Mutants of a minibinder against a clostridial ASCH domain-containing protein

Our target is an ASCH domain-containing protein from Clostridia.

Target sequence: MKALSLTQPWATLMAAGLKRIETRSWGTKYRGRVIIHAAKGFPPYARQLCGRHPFLDALHGLGISSRDFPFGALIATADLYDIVRIVDGFVFPDEPELSFGDYSPGRYAWYYRDVKKIDPIPYKGALGLFEVDLNKEDN

Starting minibinder, 66 residues: NKLIKDKIKKAEEQIKEGKDKIKKIEAVDGGSAEDKFTIEVLKYEIMMGKQRYNFFMSKYKKLLAQ

Computed backbone of the complex, before any changes:
């Protein structure tokens, strides 16, 4: 099964269903189930953003803080159903989704639905879409 | 309408404030790791401001075309 690594707080926002669009500088032809991986690192700028709107409001609405974040772990699954390049005519989402990503022209918006939380499974992340092997569940 | 114009103005202020703060940091004899992380946060704030500006400007232009 494919996985994508996100830095906190973005990983938890996606696992909670508050973030449904992930932007990347690259696209893929893959569509289907994706495991959401929370990156091991917590950069100082990401930590500071957790104290600023709209990140603070979103986390407060969930009743959590950065102390509750999982790191270096698989935390949810979601259905990647569309990827759209950000060009003229792109339909931008409203806030807070808009502030949860970089929508600069030329980037790609990855659309997720049907997010399901899982109990965090410690797992080493990798760049891009990477394969997750959960032993004998590799069907 | 006035609500959309107010949001455009706030987005412009956010961009300006972020740029001004980065200028102040860069004008000081800095280069600490903490300064670099502060600049990264301010760049994210500027990015949010630019995206808000474009979003509300697009809505405003559509409103005027009606």
């Amino acid at each position: 099964m494919k996985a994508l690594s996100l830095t906190q707080p973005w990983a938890t926002l996606m696992a909670a269903g508050l973030k449904r669009i992930e932007t990347r500088s690259w696209g893929t032809k893959y569509r289907g189930r994706v495991i959401i991986h929370a990156a091991k690192g917590f950069p100082p700028y990401a930590r500071q953003l957790c104290g600023r709107h709209p990140f603070l409001d979103a986390l407060h609405g969930l009743g959590i803080s950065s102390r509750d974040f999982p790191f270096g772990a698989l935390i949810a699954t979601a259905d990647l159903y569309d990827i759209v390049r950000i060009v003229d005519g792109f339909v931008f989402p409203d806030e807070p989704e808009l502030s949860f990503g970089d929508y600069s022209p030329g980037r790609y918006a990855w659309y997720y639905r049907d997010v399901k939380k899982i109990d965090p499974i410690p797992y080493k992340g990798a760049l891009g879409l990477f394969e997750v092997d959960l032993n004998k569940e590799d069907n | 309408n006035k609500l959309i114009k107010d949001k455009i103005k706030k987005a412009e202020e956010q961009i300006k404030e972020g740029k001004d703060k980065i200028k102040k940091i860069e004008a000081v004899d800095g280069g600490s790791a903490e300064d670099k992380f502060t600049i990264e946060v301010l760049k994210y704030e500027i990015m949010m401001g630019k995206q808000r500006y474009n979003f509300f400007m697009s809505k405003y232009k559509k409103l005027l075309a009606q």

All the structures and effects described here come from computation, and none has been measured by experiment.

1. We begin with p.Glu45Lys, in the binder's second helix, and the modelled interaction gets much weaker. Binder Glu45 lies against target Arg52 and forms a salt bridge with it. With lysine there, the binder has no reliable placement on the target. The likely reason is that a positive charge now faces another positive charge. We keep the starting design.

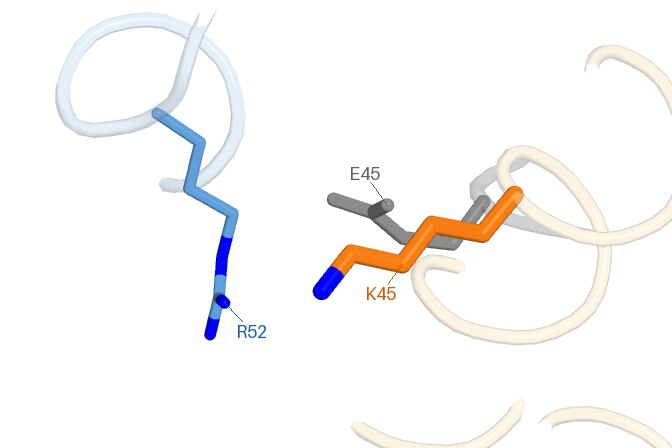
The p.Glu45Lys site beside target Arg52, with the old side chain in gray, the new one in orange and the target in blue. In every panel, a dashed line is a polar contact in that particular model; some don't hold up in repeat predictions, and the text doesn't count them.

2. One turn along the same helix, p.Met48Gln is predicted to destabilize the complex severely. Binder Met48 rests against target Ser99. Glutamine keeps that contact and even adds a hydrogen bond to the serine's backbone, so the contacts alone do not explain the loss. Perhaps this spot prefers a nonpolar side chain, since an amide must shed water to enter an interface. Methionine stays.

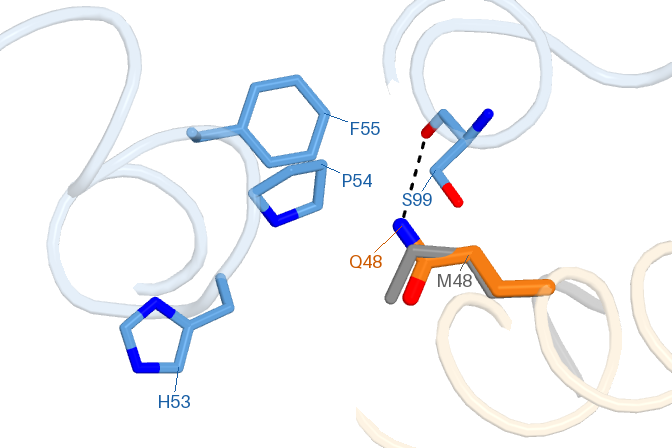
A view of p.Met48Gln with target His53, Pro54, Phe55 and Ser99.

3. With p.Tyr44Lys, the modelled interaction becomes far weaker. Binder Tyr44 nestles against target Trp10, Leu49 and Phe55 and hydrogen-bonds to the backbone of target Ser99. The mutant yields no trustworthy arrangement of the two proteins. We can infer that a charged side chain is a poor partner for this hydrophobic patch, and we retain the tyrosine.

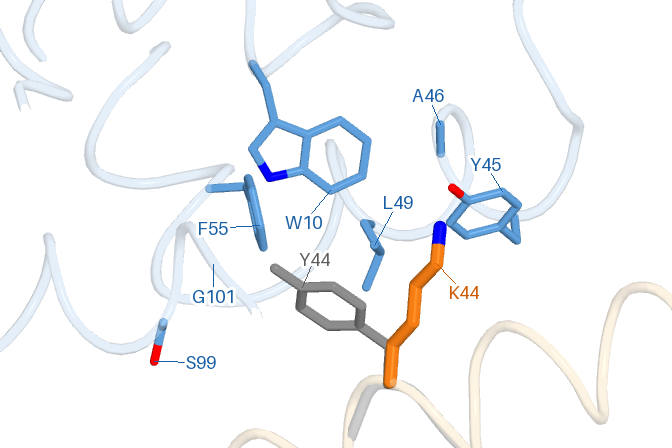
Here p.Tyr44Lys is overlaid on the earlier design's pose, near target Trp10, Leu49, Phe55 and Ser99.

4. The mutant p.Phe37Glu + p.Phe55Ser + p.Lys59Ile is predicted to stabilize the complex. Early in the second helix, binder Glu37 keeps the phenylalanine's contact with target Pro44 and also reaches target Gln48, making a hydrogen bond. Toward the other end, binder Phe55 touches target Phe92, Asp94 and Leu98, whereas serine retains only Phe92, which binder Asn54 now meets too. Neither lysine nor isoleucine at binder position 59 makes lasting contact with the target. We cannot credit any one mutation, and all three go forward in the best design so far.

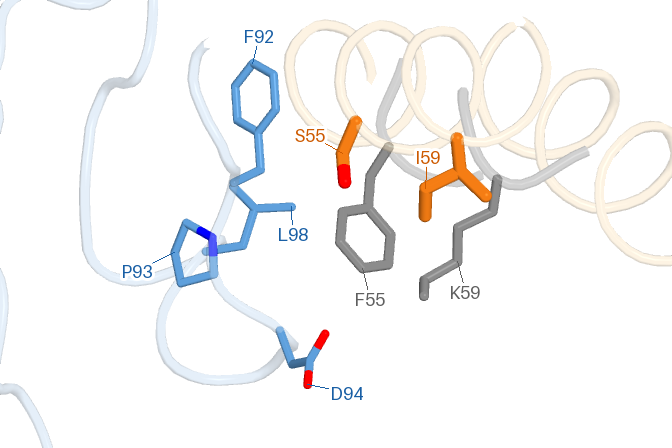
The p.Phe55Ser + p.Lys59Ile mutations with target Phe92, Pro93, Asp94 and Leu98.

5. On that background comes p.Glu37Thr, and the modelled interaction gets stronger. Threonine gives up the glutamate's hydrogen bond to target Gln48, but still sits against target Pro44 and Gln48 and adds target Tyr45. A compact, branched side chain seems to fit this helical surface better than a long, charged one. Binder Thr37 joins the best design so far.

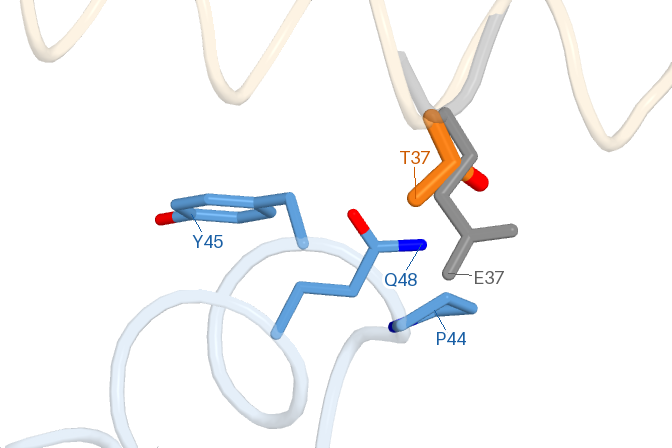
A close-up of p.Glu37Thr with target Pro44, Tyr45 and Gln48.

6. Next, p.Met47His greatly weakens the modelled interaction. Binder Met47 lies along Gly101 and Asp102 in a target loop. Histidine still touches Asp102, and trades the packing against Gly101 for a hydrogen bond to its backbone. A flexible methionine may follow this loop better than a rigid, polar ring can. As at binder position 48, a new hydrogen bond is no guarantee of improvement, and we keep methionine.

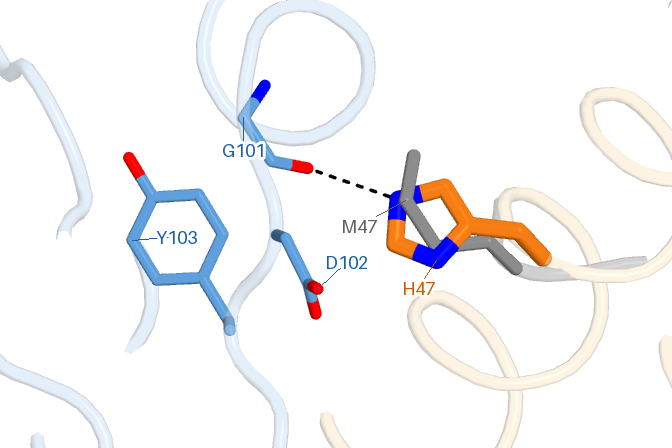
The p.Met47His site alongside target Gly101, Asp102 and Tyr103.

7. For p.Gln51Glu + p.Arg52Ala + p.Ser55Ala, the prediction is a strongly destabilized complex. Beforehand, binder Gln51 hydrogen-bonds to the backbone of target Leu98, Gly101 and Tyr103, binder Arg52 engages target Glu95 and Ser99, and binder Ser55 touches target Phe92. Afterward, the binder cannot be placed with confidence. Glutamate lacks the amide's hydrogen-bond donor and alanine cannot form a salt bridge, so either could contribute, but this mutant does not separate the causes. None of its mutations is kept.

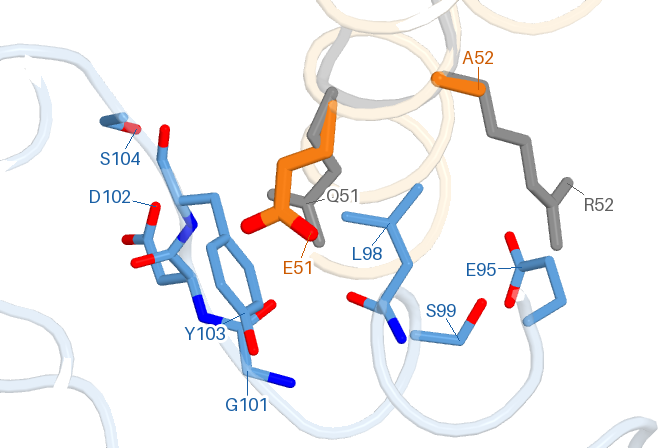
An overlay of p.Gln51Glu + p.Arg52Ala on the earlier design's pose, with target Glu95, Leu98, Ser99, Gly101 and Tyr103.

8. Combining p.Thr37Tyr + p.Glu40Ala + p.Tyr44Val makes the modelled interaction much weaker. In the best design so far, binder Thr37 and Glu40 both lean on target Tyr45, while binder Tyr44 covers the hydrophobic patch. The mutant has no dependable bound structure. Adding bulk at one position while removing it at the others may spoil the fit along the helix, though we cannot assign the blame individually. We set it aside.

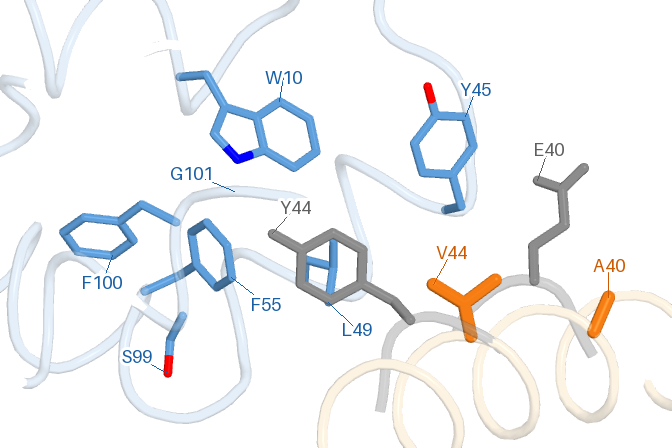
The p.Glu40Ala + p.Tyr44Val mutations near target Trp10, Tyr45, Leu49 and Phe55.

9. On its own, p.Arg52Val is predicted to destabilize the complex greatly. Binder Arg52 forms a salt bridge with target Glu95 and a hydrogen bond with target Ser99. Valine can offer neither, and no convincing complex emerges. This suggests that the position needs a long, positively charged donor, which also fits the earlier mutant carrying alanine here. Arginine remains.

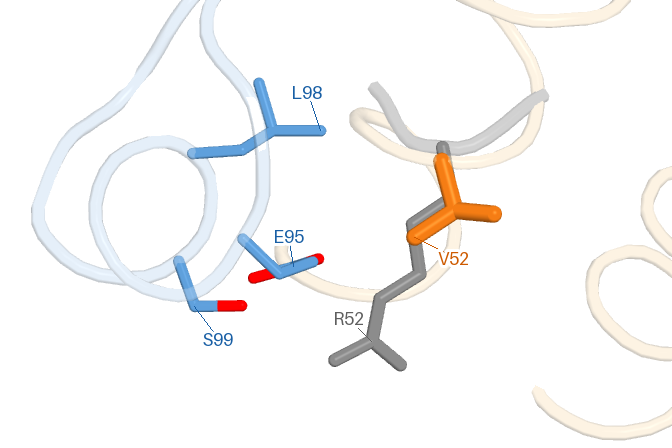
Here p.Arg52Val is superimposed on the earlier design's pose, beside target Glu95, Leu98 and Ser99.

10. When we introduce p.Val41Glu, the modelled interaction weakens sharply. Binder Val41 is tucked against target Tyr45, Gln48 and Arg52, and with glutamate the binder's placement becomes uncertain. One might expect the target's arginine to welcome an acid, but the cost of partly burying a carboxylate probably outweighs any attraction. We stay with valine.

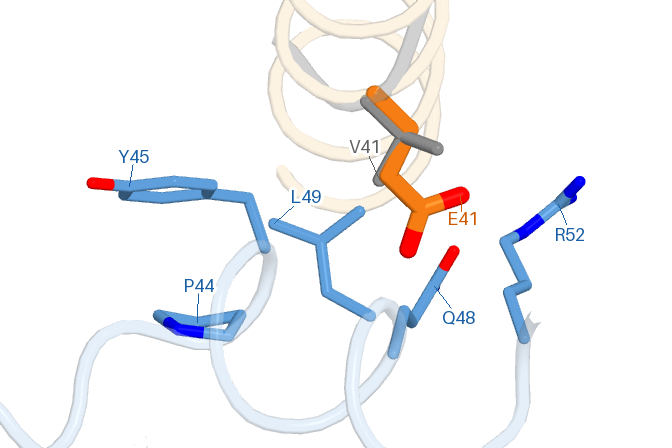
The p.Val41Glu mutant laid over the earlier design's pose, with target Tyr45, Gln48, Leu49 and Arg52.

11. The mutation p.Gln51Asn is predicted to stabilize the complex. Like glutamine, asparagine hydrogen-bonds to the backbone of target Leu98, Gly101 and Tyr103 and sits against Leu98 and Tyr103. Further along, binder Ser58 gains a contact with target Phe92. The amide's partners are unchanged, so one plausible reading is that a side chain shorter by one carbon lets the helix settle more snugly. Binder Asn51 becomes part of the best design so far.

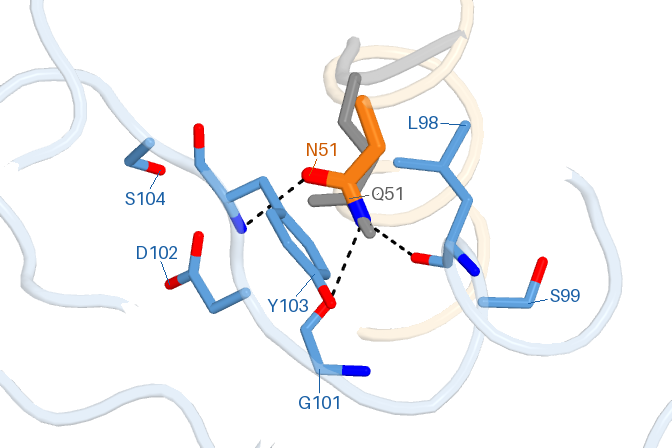
A view of p.Gln51Asn with target Leu98, Gly101 and Tyr103.

12. With p.Glu40Gln + p.Tyr44Arg + p.Asn54Arg, we get a far weaker modelled interaction. The original binder residues touch target Tyr45, the patch around target Trp10, and target Phe92, respectively. The mutant's position is too uncertain for us to read new contacts. Arginine at binder position 44 recalls the trouble with lysine there, although the other mutations may contribute. We carry none of them forward.

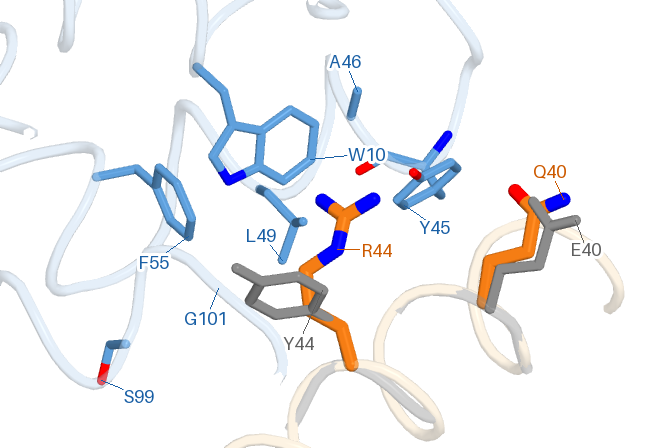
An overlay of p.Glu40Gln + p.Tyr44Arg on the earlier design's pose, near target Trp10, Tyr45, Leu49 and Phe55.

13. The single mutation p.Tyr44Ile leaves the modelled interaction about as strong as before. Isoleucine keeps only target Leu49 among the tyrosine's partners, losing the hydrogen bonds to target Trp10 and Ser99. Meanwhile, binder Met48 picks up target Pro54 and Phe55, which may compensate. Hydrophobic character thus appears to matter more here than the ring or its hydroxyl. With no clear gain, the best design so far keeps Tyr44.

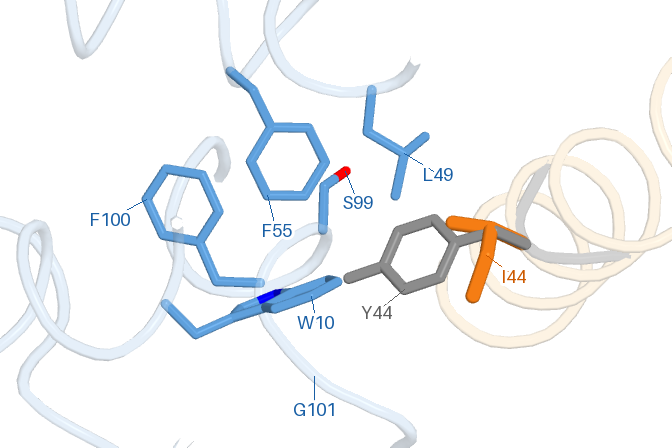
The p.Tyr44Ile site among target Trp10, Leu49, Phe55 and Ser99.

14. After p.Val41Tyr, the predicted stability of the complex is essentially unchanged. Tyrosine retains the valine's contacts with target Gln48 and Arg52 and exchanges target Tyr45 for Leu49. The salt bridge from binder Glu45 to target Arg52 disappears. Evidently a large, uncharged residue can fit, and its packing may offset that loss. It also hints that p.Glu45Lys does harm beyond simply removing the bridge. Valine stays.

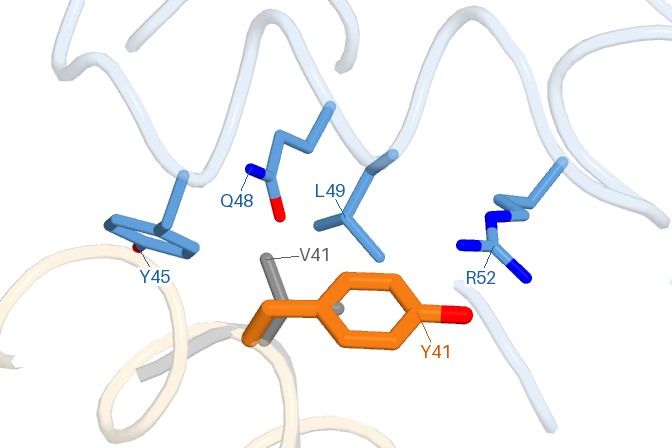
A close-up of p.Val41Tyr with target Tyr45, Gln48, Leu49 and Arg52.

15. Together, p.Glu40Tyr + p.Asn51Thr + p.Ser58Ile are predicted to destabilize the complex severely. Binder positions 40 and 58 keep their respective partners, target Tyr45 and Phe92. Binder Thr51 touches target Phe92, Leu98 and Tyr103, but makes none of the asparagine's hydrogen bonds to the target backbone. That loss is the most visible suspect, although it is not tested alone here. The best design so far stands.

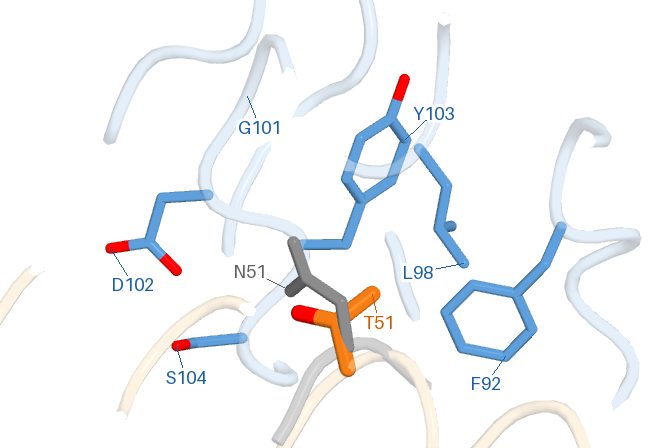
The p.Asn51Thr mutation with target Phe92, Leu98, Gly101 and Tyr103.

16. Making p.Ser58Thr has little effect on the modelled interaction. Binder Ser58 rests against target Phe92, while threonine only grazes target Phe90 and Phe92. This position seems to lie at the rim of the interface, where an extra methyl group makes little difference. We keep serine.

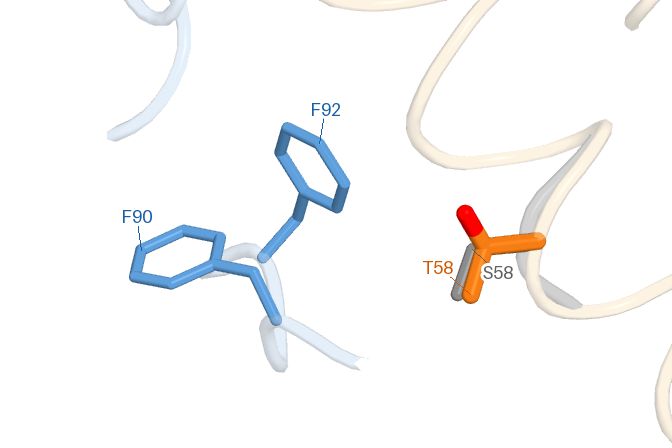
The p.Ser58Thr site next to target Phe90 and Phe92.

17. In the mutant p.Tyr44Arg + p.Met48Phe + p.Asn54Leu, the modelled interaction gets weaker. Binder Arg44 still lies against target Trp10 and Leu49 and hydrogen-bonds to target Tyr45, but loses the tyrosine's links to target Phe55 and Ser99. Binder Phe48 adds target Phe55 to its Ser99 contact, and binder Leu54 adds target Pro105 to Phe92. The decline is milder than in the other mutant with Arg44, so the extra nonpolar packing may cushion an unfavorable charge, though the effects cannot be separated. These mutations are dropped.

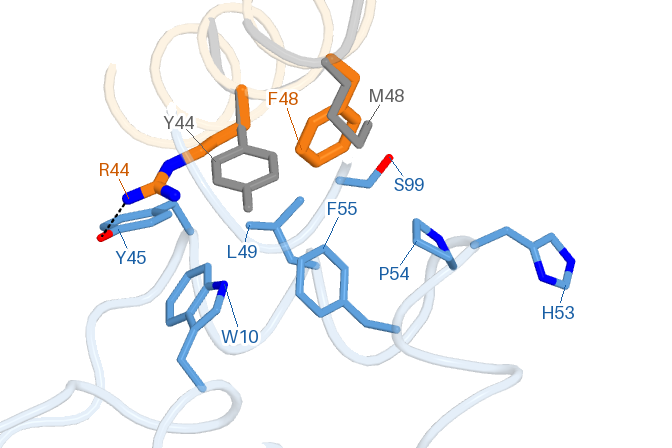
A view of p.Tyr44Arg + p.Met48Phe with target Trp10, Tyr45, Leu49, Phe55 and Ser99.

18. For p.Asn51Ile, the modelled interaction is much weaker. Binder Asn51 ties into the backbone of target Leu98, Gly101 and Tyr103, whereas the isoleucine mutant finds no credible bound arrangement. A branched hydrocarbon presumably leaves those backbone groups without partners. This agrees with the mutants carrying glutamate or threonine here, which also lack the side-chain amide. Asparagine is retained.

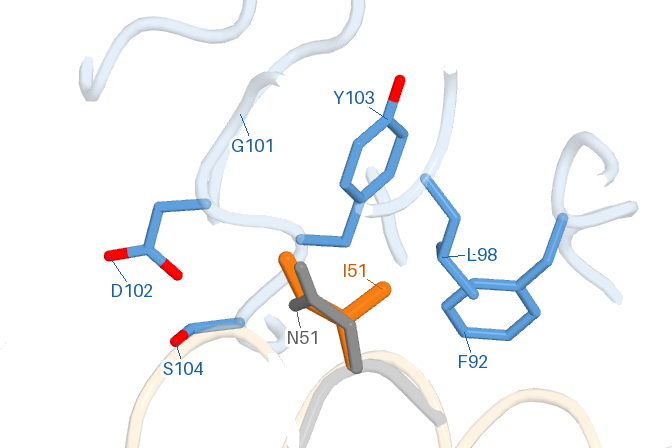
Here p.Asn51Ile is placed on the earlier design's pose, with target Phe92, Leu98, Gly101 and Tyr103.

The best design overall is mutant 11, which differs from the start by p.Phe37Thr + p.Gln51Asn + p.Phe55Ser + p.Lys59Ile. Its modelled interaction is far stronger than that of the starting design, and its interface is predicted with confidence.

Final sequence: NKLIKDKIKKAEEQIKEGKDKIKKIEAVDGGSAEDKTTIEVLKYEIMMGKNRYNSFMSIYKKLLAQ

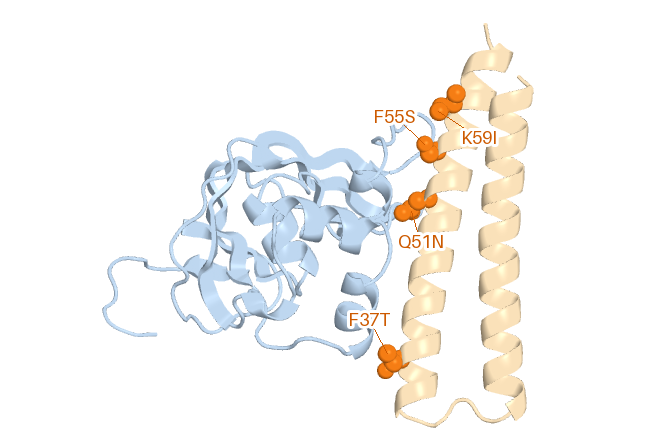
The whole final complex, with the target in pale blue, the binder in pale orange and the side chains that differ from the start as orange spheres.

So what does this target want? The predictions favor a binder whose second helix combines precise polar contacts with nonpolar packing. Binder position 51 calls for an amide, preferably asparagine, to meet the backbone of target Leu98, Gly101 and Tyr103. Charges should be complementary, with binder Arg52 facing target Glu95 and binder Glu45 facing target Arg52.

For packing, they favor tyrosine or isoleucine at binder position 44, against the patch around target Leu49, with valine or tyrosine at binder position 41 and methionines at 47 and 48. Threonine suits binder position 37, beside target Pro44, Tyr45 and Gln48. Binder Glu40 touches target Tyr45, and binder Asn54, Ser55 and Ser58 gather around target Phe92, though their individual needs are less clear.

The predictions argue against charged residues at binder positions 41 and 44, a reversed charge at 45, and loss of the amide at 51 or the arginine at 52. They also disfavor trading either methionine for a polar residue merely to gain a hydrogen bond.